Interviewer: The target is the bacterial ribosome-associated translation inhibitor RaiA: MKVTLTTRHFEPTQALKERIDKKLGRLDKFGRIDHLEIILELDGRIRKAELIAKLRHEVLTAKGEDHNIYNAFLIAYRKLEHQLRNYEERITSHHK

The starting antibody Fv, numbered sequentially along each chain, is: VH: EVQLVESGGGLVQPGGSLRLSCAASGFSVFNVEIHWVRQAPGKGLEWLGEIDAEEGKTDYADSVKGRFTISADTSKNTAYLQMNSLRAEDTAVYYCARLASFSYTRALGYWGQGTLVTVSS VL: DIQMTQSPSSLSASVGDRVTITCRASQDIYSNLAWYQQKPGKAPKLLIYSASSLASGVPSRFSGSGSGTDFTLTISSLQPEDFATYYCQQYYSDIQTFGQGTKVEIK

Co-folded model of the target and the binder:
């Protein structure tokens, strides 16, 4: 899985990068992600996260917002993880 | 600078117990997985388990499950390996390790120097 | 558990030779494979992650390839400091496993 992290309007702390790195490492088990793009943004008081997973036949996207950037990321992460599980279920059910 | 230092190794009798420590610096053990890996003399590497202190999650290899427990104390920035019911085949150098920085994988990029555990009658 | 099988178990080569080590997984692990170098009395050092990504500070003569079940570590021009044992590792499963190792000896 190739990963691109883009941050807008802030410098992420070392701790933030480590926690994100850890969580994204656990997505590597889905195996079918060619590229994952993470976009983190400060927009006034709102922290925004967007995750874009490029698979061979499909693009999955998830967004999260919170006053805390890591929580915004977690919201997006959980939505993406759910989509990835549904994708795996669809593929598994077609491999009779 | 990321560093991991194992301590607590030594000589122990079969059936005994020993607790190893993995003191971390340059990062918080809360933010990353800490893994334990051992190497018996003249043998290959054997993964033992891991802890994610943030999520409270542990995983263990079958060979040590039920006998070994991994824990972390974030206030001391230290992970522990509690080893019970020790056997001669547990004789090894024990390493702690953490995932590589910004690899976005669970590959182990930082390792301590190891601590020797000898289980002998 | 996912079994990782390395070959050869040992090899001898001359400085400047191209060296190839293989690793086979007992099931599809996609690209969830790392390669490590270990010198006697030292901790392992990460060389390659994600099957083909070079770890920071690792010389460019090291490269990795493969996906699925079959993986290769290549040293394009063997140097005297490359005398070591090399391990592959899968991290696809929550339960991780290493290959048995490949000892590289320099003639």
């Amino acid at each position: 899985m190739k990963v691109t992290l883009t941050t807008r309007h802030f410098e992420p702390t070392q701790a933030l990068k480590e926690r994100i790195d850890k969580k994204l490492g656990r997505l590597d088990k889905f195996g079918r992600i060619d590229h994952l793009e993470i976009i983190l943004e400060l927009d006034g008081r709102i922290r925004k996260a967007e995750l874009i997973a490029k698979l061979r036949h499909e693009v999955l996207t998830a967004k999260g917002e919170d006053h805390n950037i890591y929580n915004a990321f977690l919201i997006a992460y959980r939505k993406l993880e759910h989509q990835l599980r549904n994708y795996e279920e669809r593929i598994t059910s077609h491999h009779k | 600078e990321v560093q991991l230092v194992e301590s607590g190794g030594g000589l122990v009798q079969p059936g005994g117990s020993l607790r190893l420590s993995c003191a971390a610096s340059g990062f918080s053990v809360f933010n990353v997985e800490i893994h334990w890996v051992r190497q018996a003399p003249g043998k290959g590497l054997e993964w033992l388990g891991e802890i994610d202190a943030e999520e409270g999650k542990t995983d263990y290899a079958d060979s040590v499950k039920g006998r070994f427990t991994i824990s972390a104390d974030t206030s001391k920035n230290t992970a522990y390996l509690q080893m019970n019911s020790l056997r001669a085949e547990d004789t090894a150098v024990y390493y702690c390790a953490r995932l590589a920085s910004f690899s976005y994988t669970r590959a182990l990029g930082y390792w301590g120097q190891g601590t020797l555990v000898t289980v002998s009658s | 558990d996912i079994q990782m099988t390395q070959s050869p178990s040992s090899l001898s080569a001359s400085v400047g030779d191209r060296v190839t080590i293989t690793c086979r997984a007992s099931q599809d692990i996609y690209s969830n494979l790392a390669w490590y170098q270990q010198k006697p009395g030292k901790a392992p050092k990460l060389l390659i992650y994600s099957a083909s990504s070079l770890a920071s500070g690792v010389p460019s003569r090291f490269s990795g390839s493969g996906s699925g079940t079959d993986f290769t570590l290549t040293i394009s021009s063997l140097q005297p400091e490359d005398f070591a044992t090399y391990y592959c590792q899968q991290y696809y499963s929550d339960i991780q496993t290493f290959g048995q190792g490949t000892k590289v000896e320099i003639k």

Designer: Every structure and outcome here is a prediction, and none comes from measurement.

Interviewer: The first design is H:N31Q/H:E54D/L:D94Q, where H: and L: mark heavy and light chains and target residues are unprefixed. H:N31 rests against A15 and R19, H:E54 forms salt bridges with R19 and K22 and a hydrogen bond to Y70, and L:D94 has no lasting contact. Would this bind weaker than the start, or stronger?

Designer: Much weaker, the prediction says. H:Q31 keeps its packing and L:Q94 remains unengaged. H:D54 retains the salt bridges but loses Y70, perhaps because aspartate is shorter, though no single mutation can be blamed.

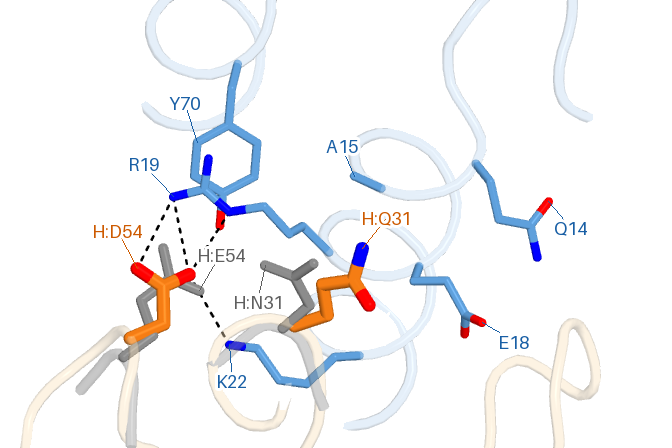
H:N31Q/H:E54D near A15, R19, K22 and Y70, with old side chains gray, new ones orange and target residues blue. Each close-up shows one of several predicted models, with close polar atoms joined by dashes; a bond that most other predictions lack is treated as absent in the text.

Interviewer: H:D52 lies against K22 and pairs with the charges of K22 and R26. Which direction does binding move with H:D52Y?

Designer: Sharply downward, as modelled. Tyrosine leans on R26 but forms neither salt bridge, and H:N31 and H:E54 lose hold of R19. This basic patch seems to need charge more than bulk.

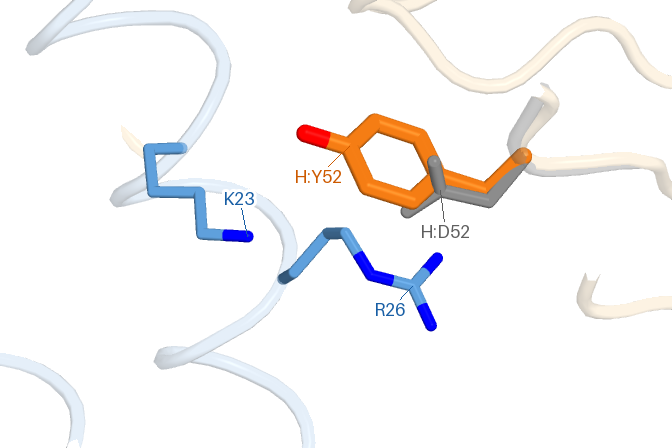
H:D52Y near K23 and R26, with the old binder laid onto the new pose.

Interviewer: Also in CDR-H2, H:E55 forms a salt bridge with K23. Does H:E55Q improve binding, or is it a liability?

Designer: It's a predicted liability. Glutamine only grazes K23, and H:E54 loses its hydrogen bond to Y70. Since size hardly changes, the missing charge is the likely cause.

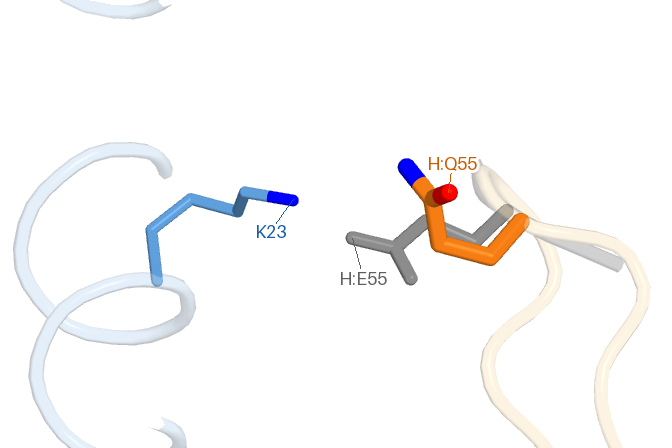
H:E55Q beside K23.

Interviewer: In CDR-H3, H:S103 just brushes D21. Would H:S103N bind weaker or stronger than the incumbent, our best design so far?

Designer: Probably neither; they are predicted to be roughly equal. Asparagine also only brushes D21, apparently adding little. The starting design remains the incumbent.

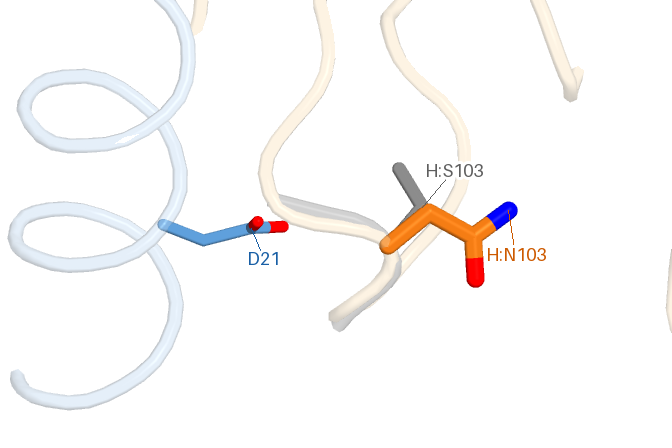
H:S103N beside D21.

Interviewer: L:N32, in CDR-L1, sits against D28 and hydrogen-bonds to its backbone. Which way does binding move with L:N32Y?

Designer: Far downward, by prediction. No reliable bound arrangement emerges, so the new contacts are unknown. A large ring may not fit where the small amide meets the target's backbone.

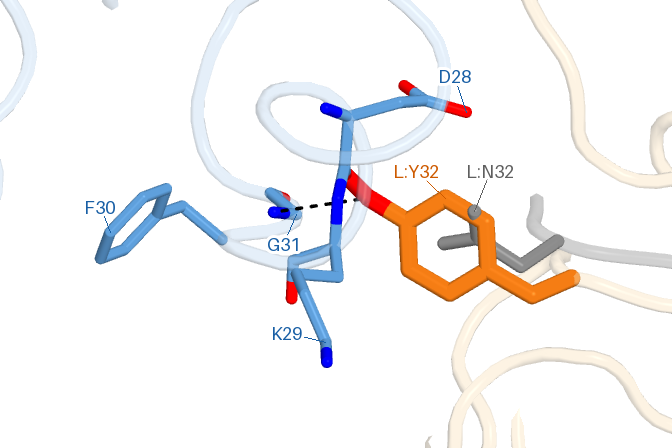
L:N32Y near D28, K29, F30 and G31.

Interviewer: H:V32 touches E18, and H:R106 sits near the similarly charged R26. H:Y104 nestles against V3, D21 and L24, with a backbone hydrogen bond to D21. Does H:V32P/H:Y104R/H:R106K improve binding, or is it a liability?

Designer: It's a severe computed liability, with no dependable placement on the target. Arginine may suit the hydrophobic V3 and L24 poorly, and proline may distort CDR-H1, but their effects can't be separated here.

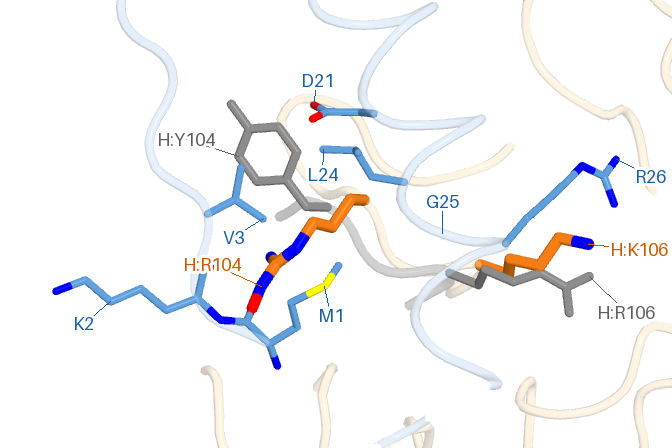
H:Y104R/H:R106K near V3, D21, L24 and R26.

Interviewer: H:Y104F removes only the hydroxyl from the ring lying against V3, D21 and L24. Would it bind weaker than the incumbent, or stronger?

Designer: Weaker is the expectation. Phenylalanine keeps the same packing and backbone hydrogen bond, so the contacts don't explain the loss.

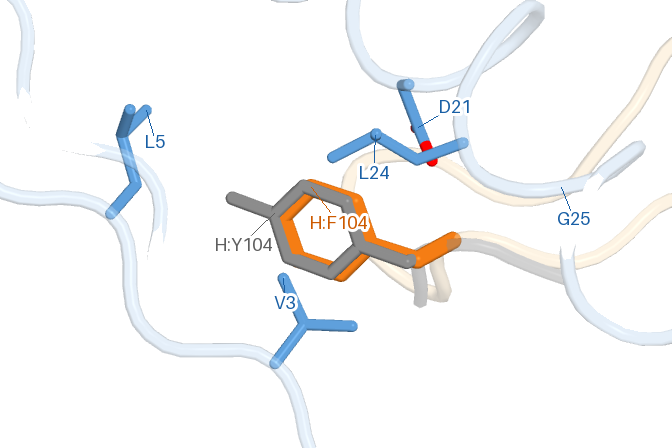
H:Y104F among V3, L5, D21, L24 and G25.

Interviewer: L:Y30, in CDR-L1, rests on G31 in a target loop. Which direction does binding move with L:Y30W?

Designer: Upward, as predicted. Tryptophan keeps G31 and also reaches R32. Its broader ring probably covers more of the loop, and aromatic faces generally suit arginine. This design becomes the incumbent.

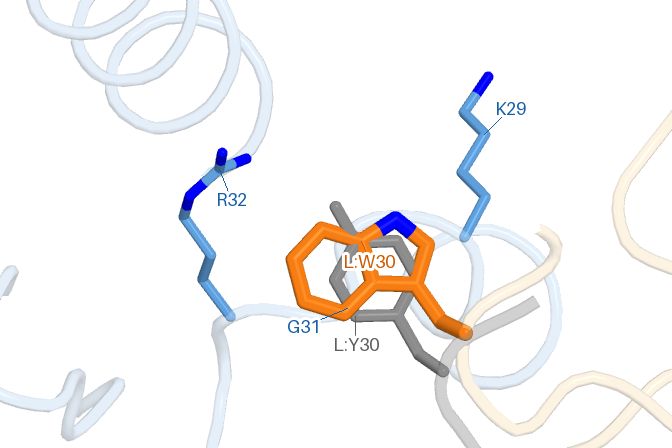
L:Y30W near K29, G31 and R32.

Interviewer: With L:W30 in place, H:Y104 still meets V3, D21 and L24. Does H:Y104F improve binding here, or is it a liability?

Designer: It's again a predicted liability, and again the contacts are unchanged. The repeat suggests that the hydroxyl contributes something, although no partner for it is evident.

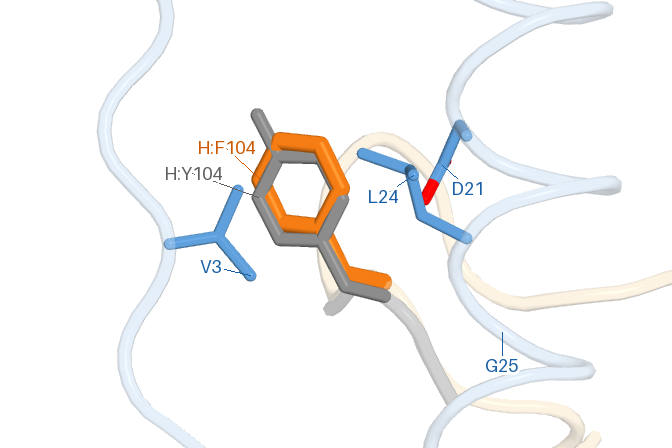
H:Y104F near V3, D21, L24 and G25.

Interviewer: H:Y104W puts a larger ring against those same residues. Would it bind weaker than the incumbent, or stronger?

Designer: Weaker, most likely, going by the prediction. Tryptophan keeps tyrosine's contacts and adds L5, so touching more isn't enough. With both smaller and larger rings losing, tyrosine's combination of shape and polarity may be what matters.

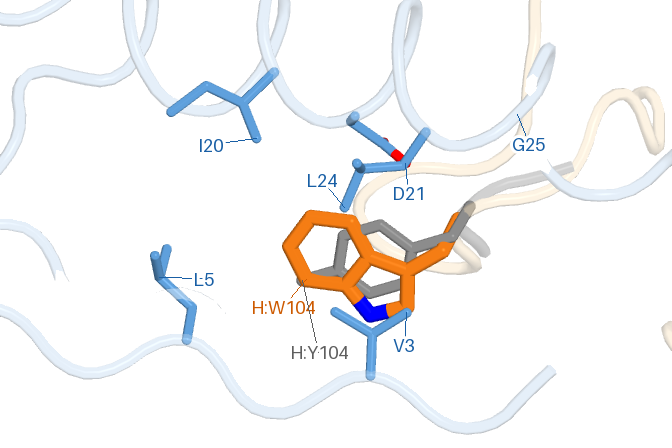
H:Y104W among V3, L5, I20, D21 and L24.

Interviewer: In the incumbent, H:N31 hydrogen-bonds to E18 and touches R19, H:L99 lies against K22, and L:Q96 has no persistent contact. Where does binding go with H:N31D/H:L99H/L:Q96F?

Designer: Upward in the model, and all three mutations carry forward. H:D31 contacts A15 and forms a salt bridge with R19, which H:E54 gives up. H:H99 keeps K22 and adds a hydrogen bond to D21, while L:F96 stays unengaged. H:F30 also settles against R19, and H:R106 against R26. Better polar matching along the helix is plausible, but the credit belongs to the set.

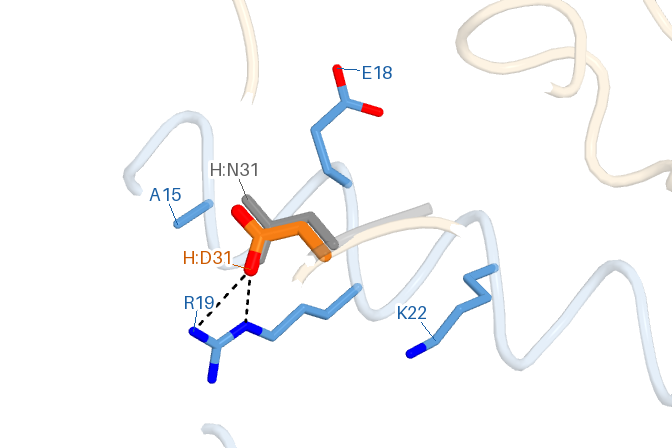
H:N31D near A15, E18, R19 and K22.

Interviewer: H:D31T replaces that CDR-H1 aspartate, which touches A15 and pairs with R19. Does it improve binding, or is it a liability?

Designer: It's a liability, as computed. Threonine touches R19 and hydrogen-bonds to E18 but makes no salt bridge. H:E54 regains R19 yet loses its Y70 hydrogen bond, H:R98 loses its bridge to E18, and H:F30 leaves R19. This suggests an acid is useful here, without showing that it alone caused the previous gain.

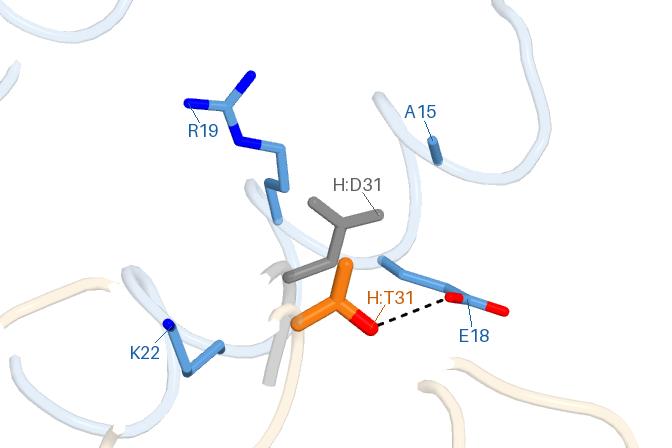
H:D31T near A15, E18, R19 and K22.

Interviewer: L:A55, in CDR-L2, makes no consistent target contact. Would L:A55Q bind weaker than the incumbent, or stronger?

Designer: Probably neither; predicted binding is about equal. Glutamine doesn't engage the target either, which likely explains it. Alanine stays.

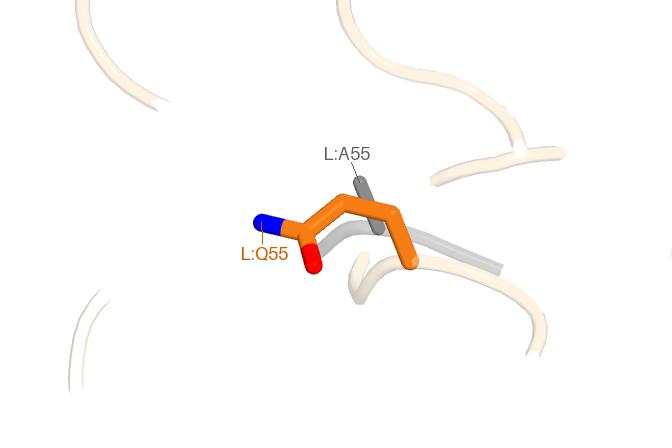
L:A55Q, with no target residue close enough to draw.

Interviewer: L:I95, in CDR-L3, also lacks a stable contact. Which direction does binding move with L:I95P?

Designer: Upward, by prediction, making this the incumbent. Proline has no lasting contact itself, but H:E55 now packs against K23, and H:K57 is no longer near the like charge of R26. Proline might stiffen the loop and adjust the fit indirectly, though that is conjecture.

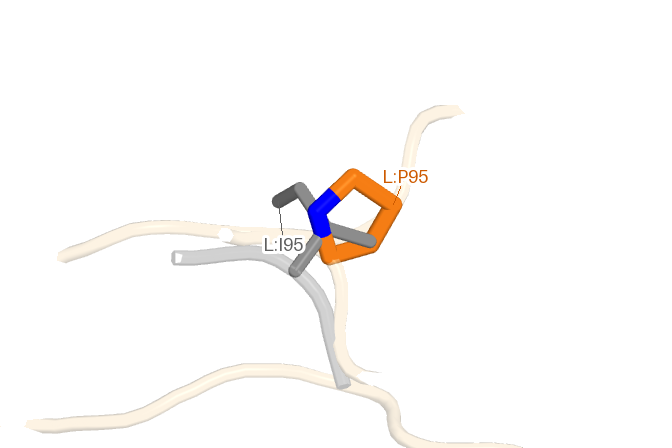
L:I95P, with no target residue within drawing range.

Interviewer: H:S101 skims D21, H:T105 skims G25 and D28, and L:W30 covers G31 and R32. Does H:S101K/H:T105D/L:W30Q improve binding, or is it a liability?

Designer: It's a modelled liability. H:K101 only grazes Q14, E18 and D21, and H:D105 puts an acid beside D28. L:Q30 trades ring packing for hydrogen bonds to the K29 and G31 backbone. H:H99 gains packing against D21, but L:N32 lets go of D28 and H:E55 loses its packing against K23. Repulsion and lost packing could both contribute.

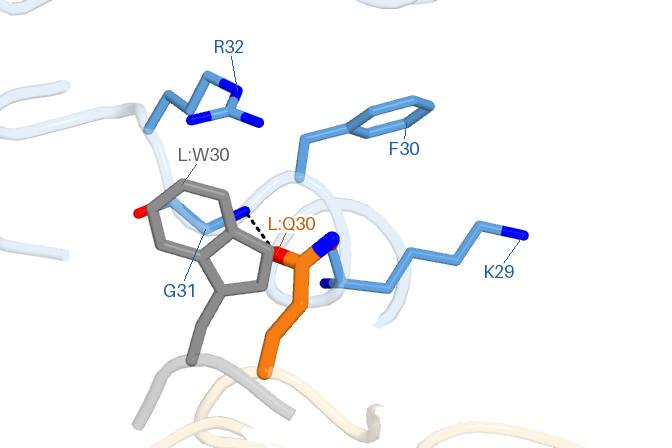
L:W30Q near K29, F30, G31 and R32.

Interviewer: H:F27 lightly touches E18, as H:S101 does D21. H:E33 rests on K22 and forms a salt bridge with R26. Would H:F27I/H:E33R/H:S101Y bind weaker than the incumbent, or stronger?

Designer: Far weaker is the prediction. H:I27 stays marginal and H:Y101 gains packing against K17 and E18. H:R33 contacts K22 and R26 and hydrogen-bonds to the K22 backbone, but brings positive charge next to R26. Salt bridges also shuffle: R26 switches from H:E50 to H:D52, and R19 from H:D31 to H:E54. The charge reversal is a natural suspect, though it isn't isolated.

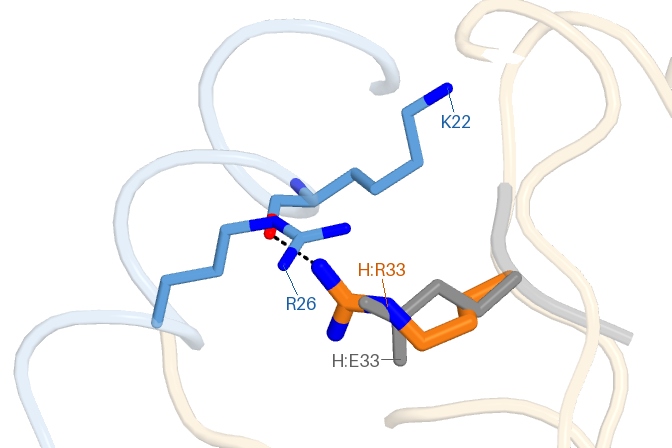
H:E33R beside K22 and R26.

Interviewer: H:R106, in CDR-H3, now lies against G25 and R26, whose charge it shares. Which way does binding move with H:R106K?

Designer: Downward, as computed. Lysine stays against R26, still like-charged, but loses G25. R26 again trades H:E50 for H:D52, and H:E55 loses its packing against K23. Arginine's broad, flat tip may offer packing that lysine can't match.

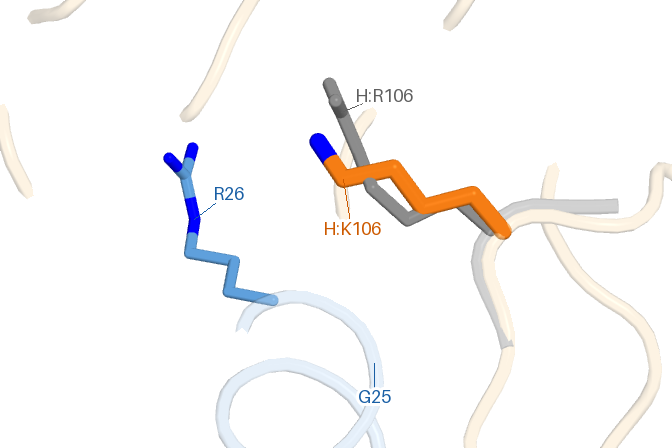
H:R106K beside G25 and R26.

Interviewer: Which design is best overall?

Designer: The one carrying H:N31D/H:L99H/L:Y30W/L:I95P/L:Q96F, which is predicted to bind far better than the start, with a confidently modelled interface: VH: EVQLVESGGGLVQPGGSLRLSCAASGFSVFDVEIHWVRQAPGKGLEWLGEIDAEEGKTDYADSVKGRFTISADTSKNTAYLQMNSLRAEDTAVYYCARHASFSYTRALGYWGQGTLVTVSS VL: DIQMTQSPSSLSASVGDRVTITCRASQDIWSNLAWYQQKPGKAPKLLIYSASSLASGVPSRFSGSGSGTDFTLTISSLQPEDFATYYCQQYYSDPFTFGQGTKVEIK

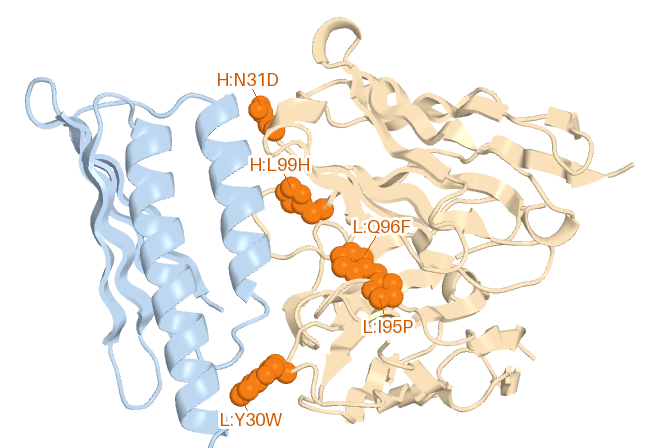
The final complex, with the target pale blue, the binder pale orange and side chains that differ from the start as orange spheres.

Interviewer: What does this target want from a binder?

Designer: The predictions favor acids along its basic helix: H:D31 for R19, H:D52 and H:E54 for K22, H:E55 for K23, and H:E33 and H:E50 for R26. The helix's own acids take polar partners, with H:R98 pairing with E18, and H:H99 and backbone hydrogen bonds at H:F102 and H:Y104 holding D21.

They also favor particular shapes: tyrosine at H:104 against V3 and L24, tryptophan at L:30 over G31 and R32, a small amide at L:32 beside D28, and arginine over lysine at H:106. H:F102 on K17 and L:Y92 on K29 add aromatic packing, though neither is varied, and proline at L:95 appears to help indirectly.

They argue against removing or reversing the acidic charges, putting a bulky ring at H:52 or L:32, or swapping H:Y104 for another aromatic, even one that touches more of the target. Less certainly, they discourage an acid beside D28.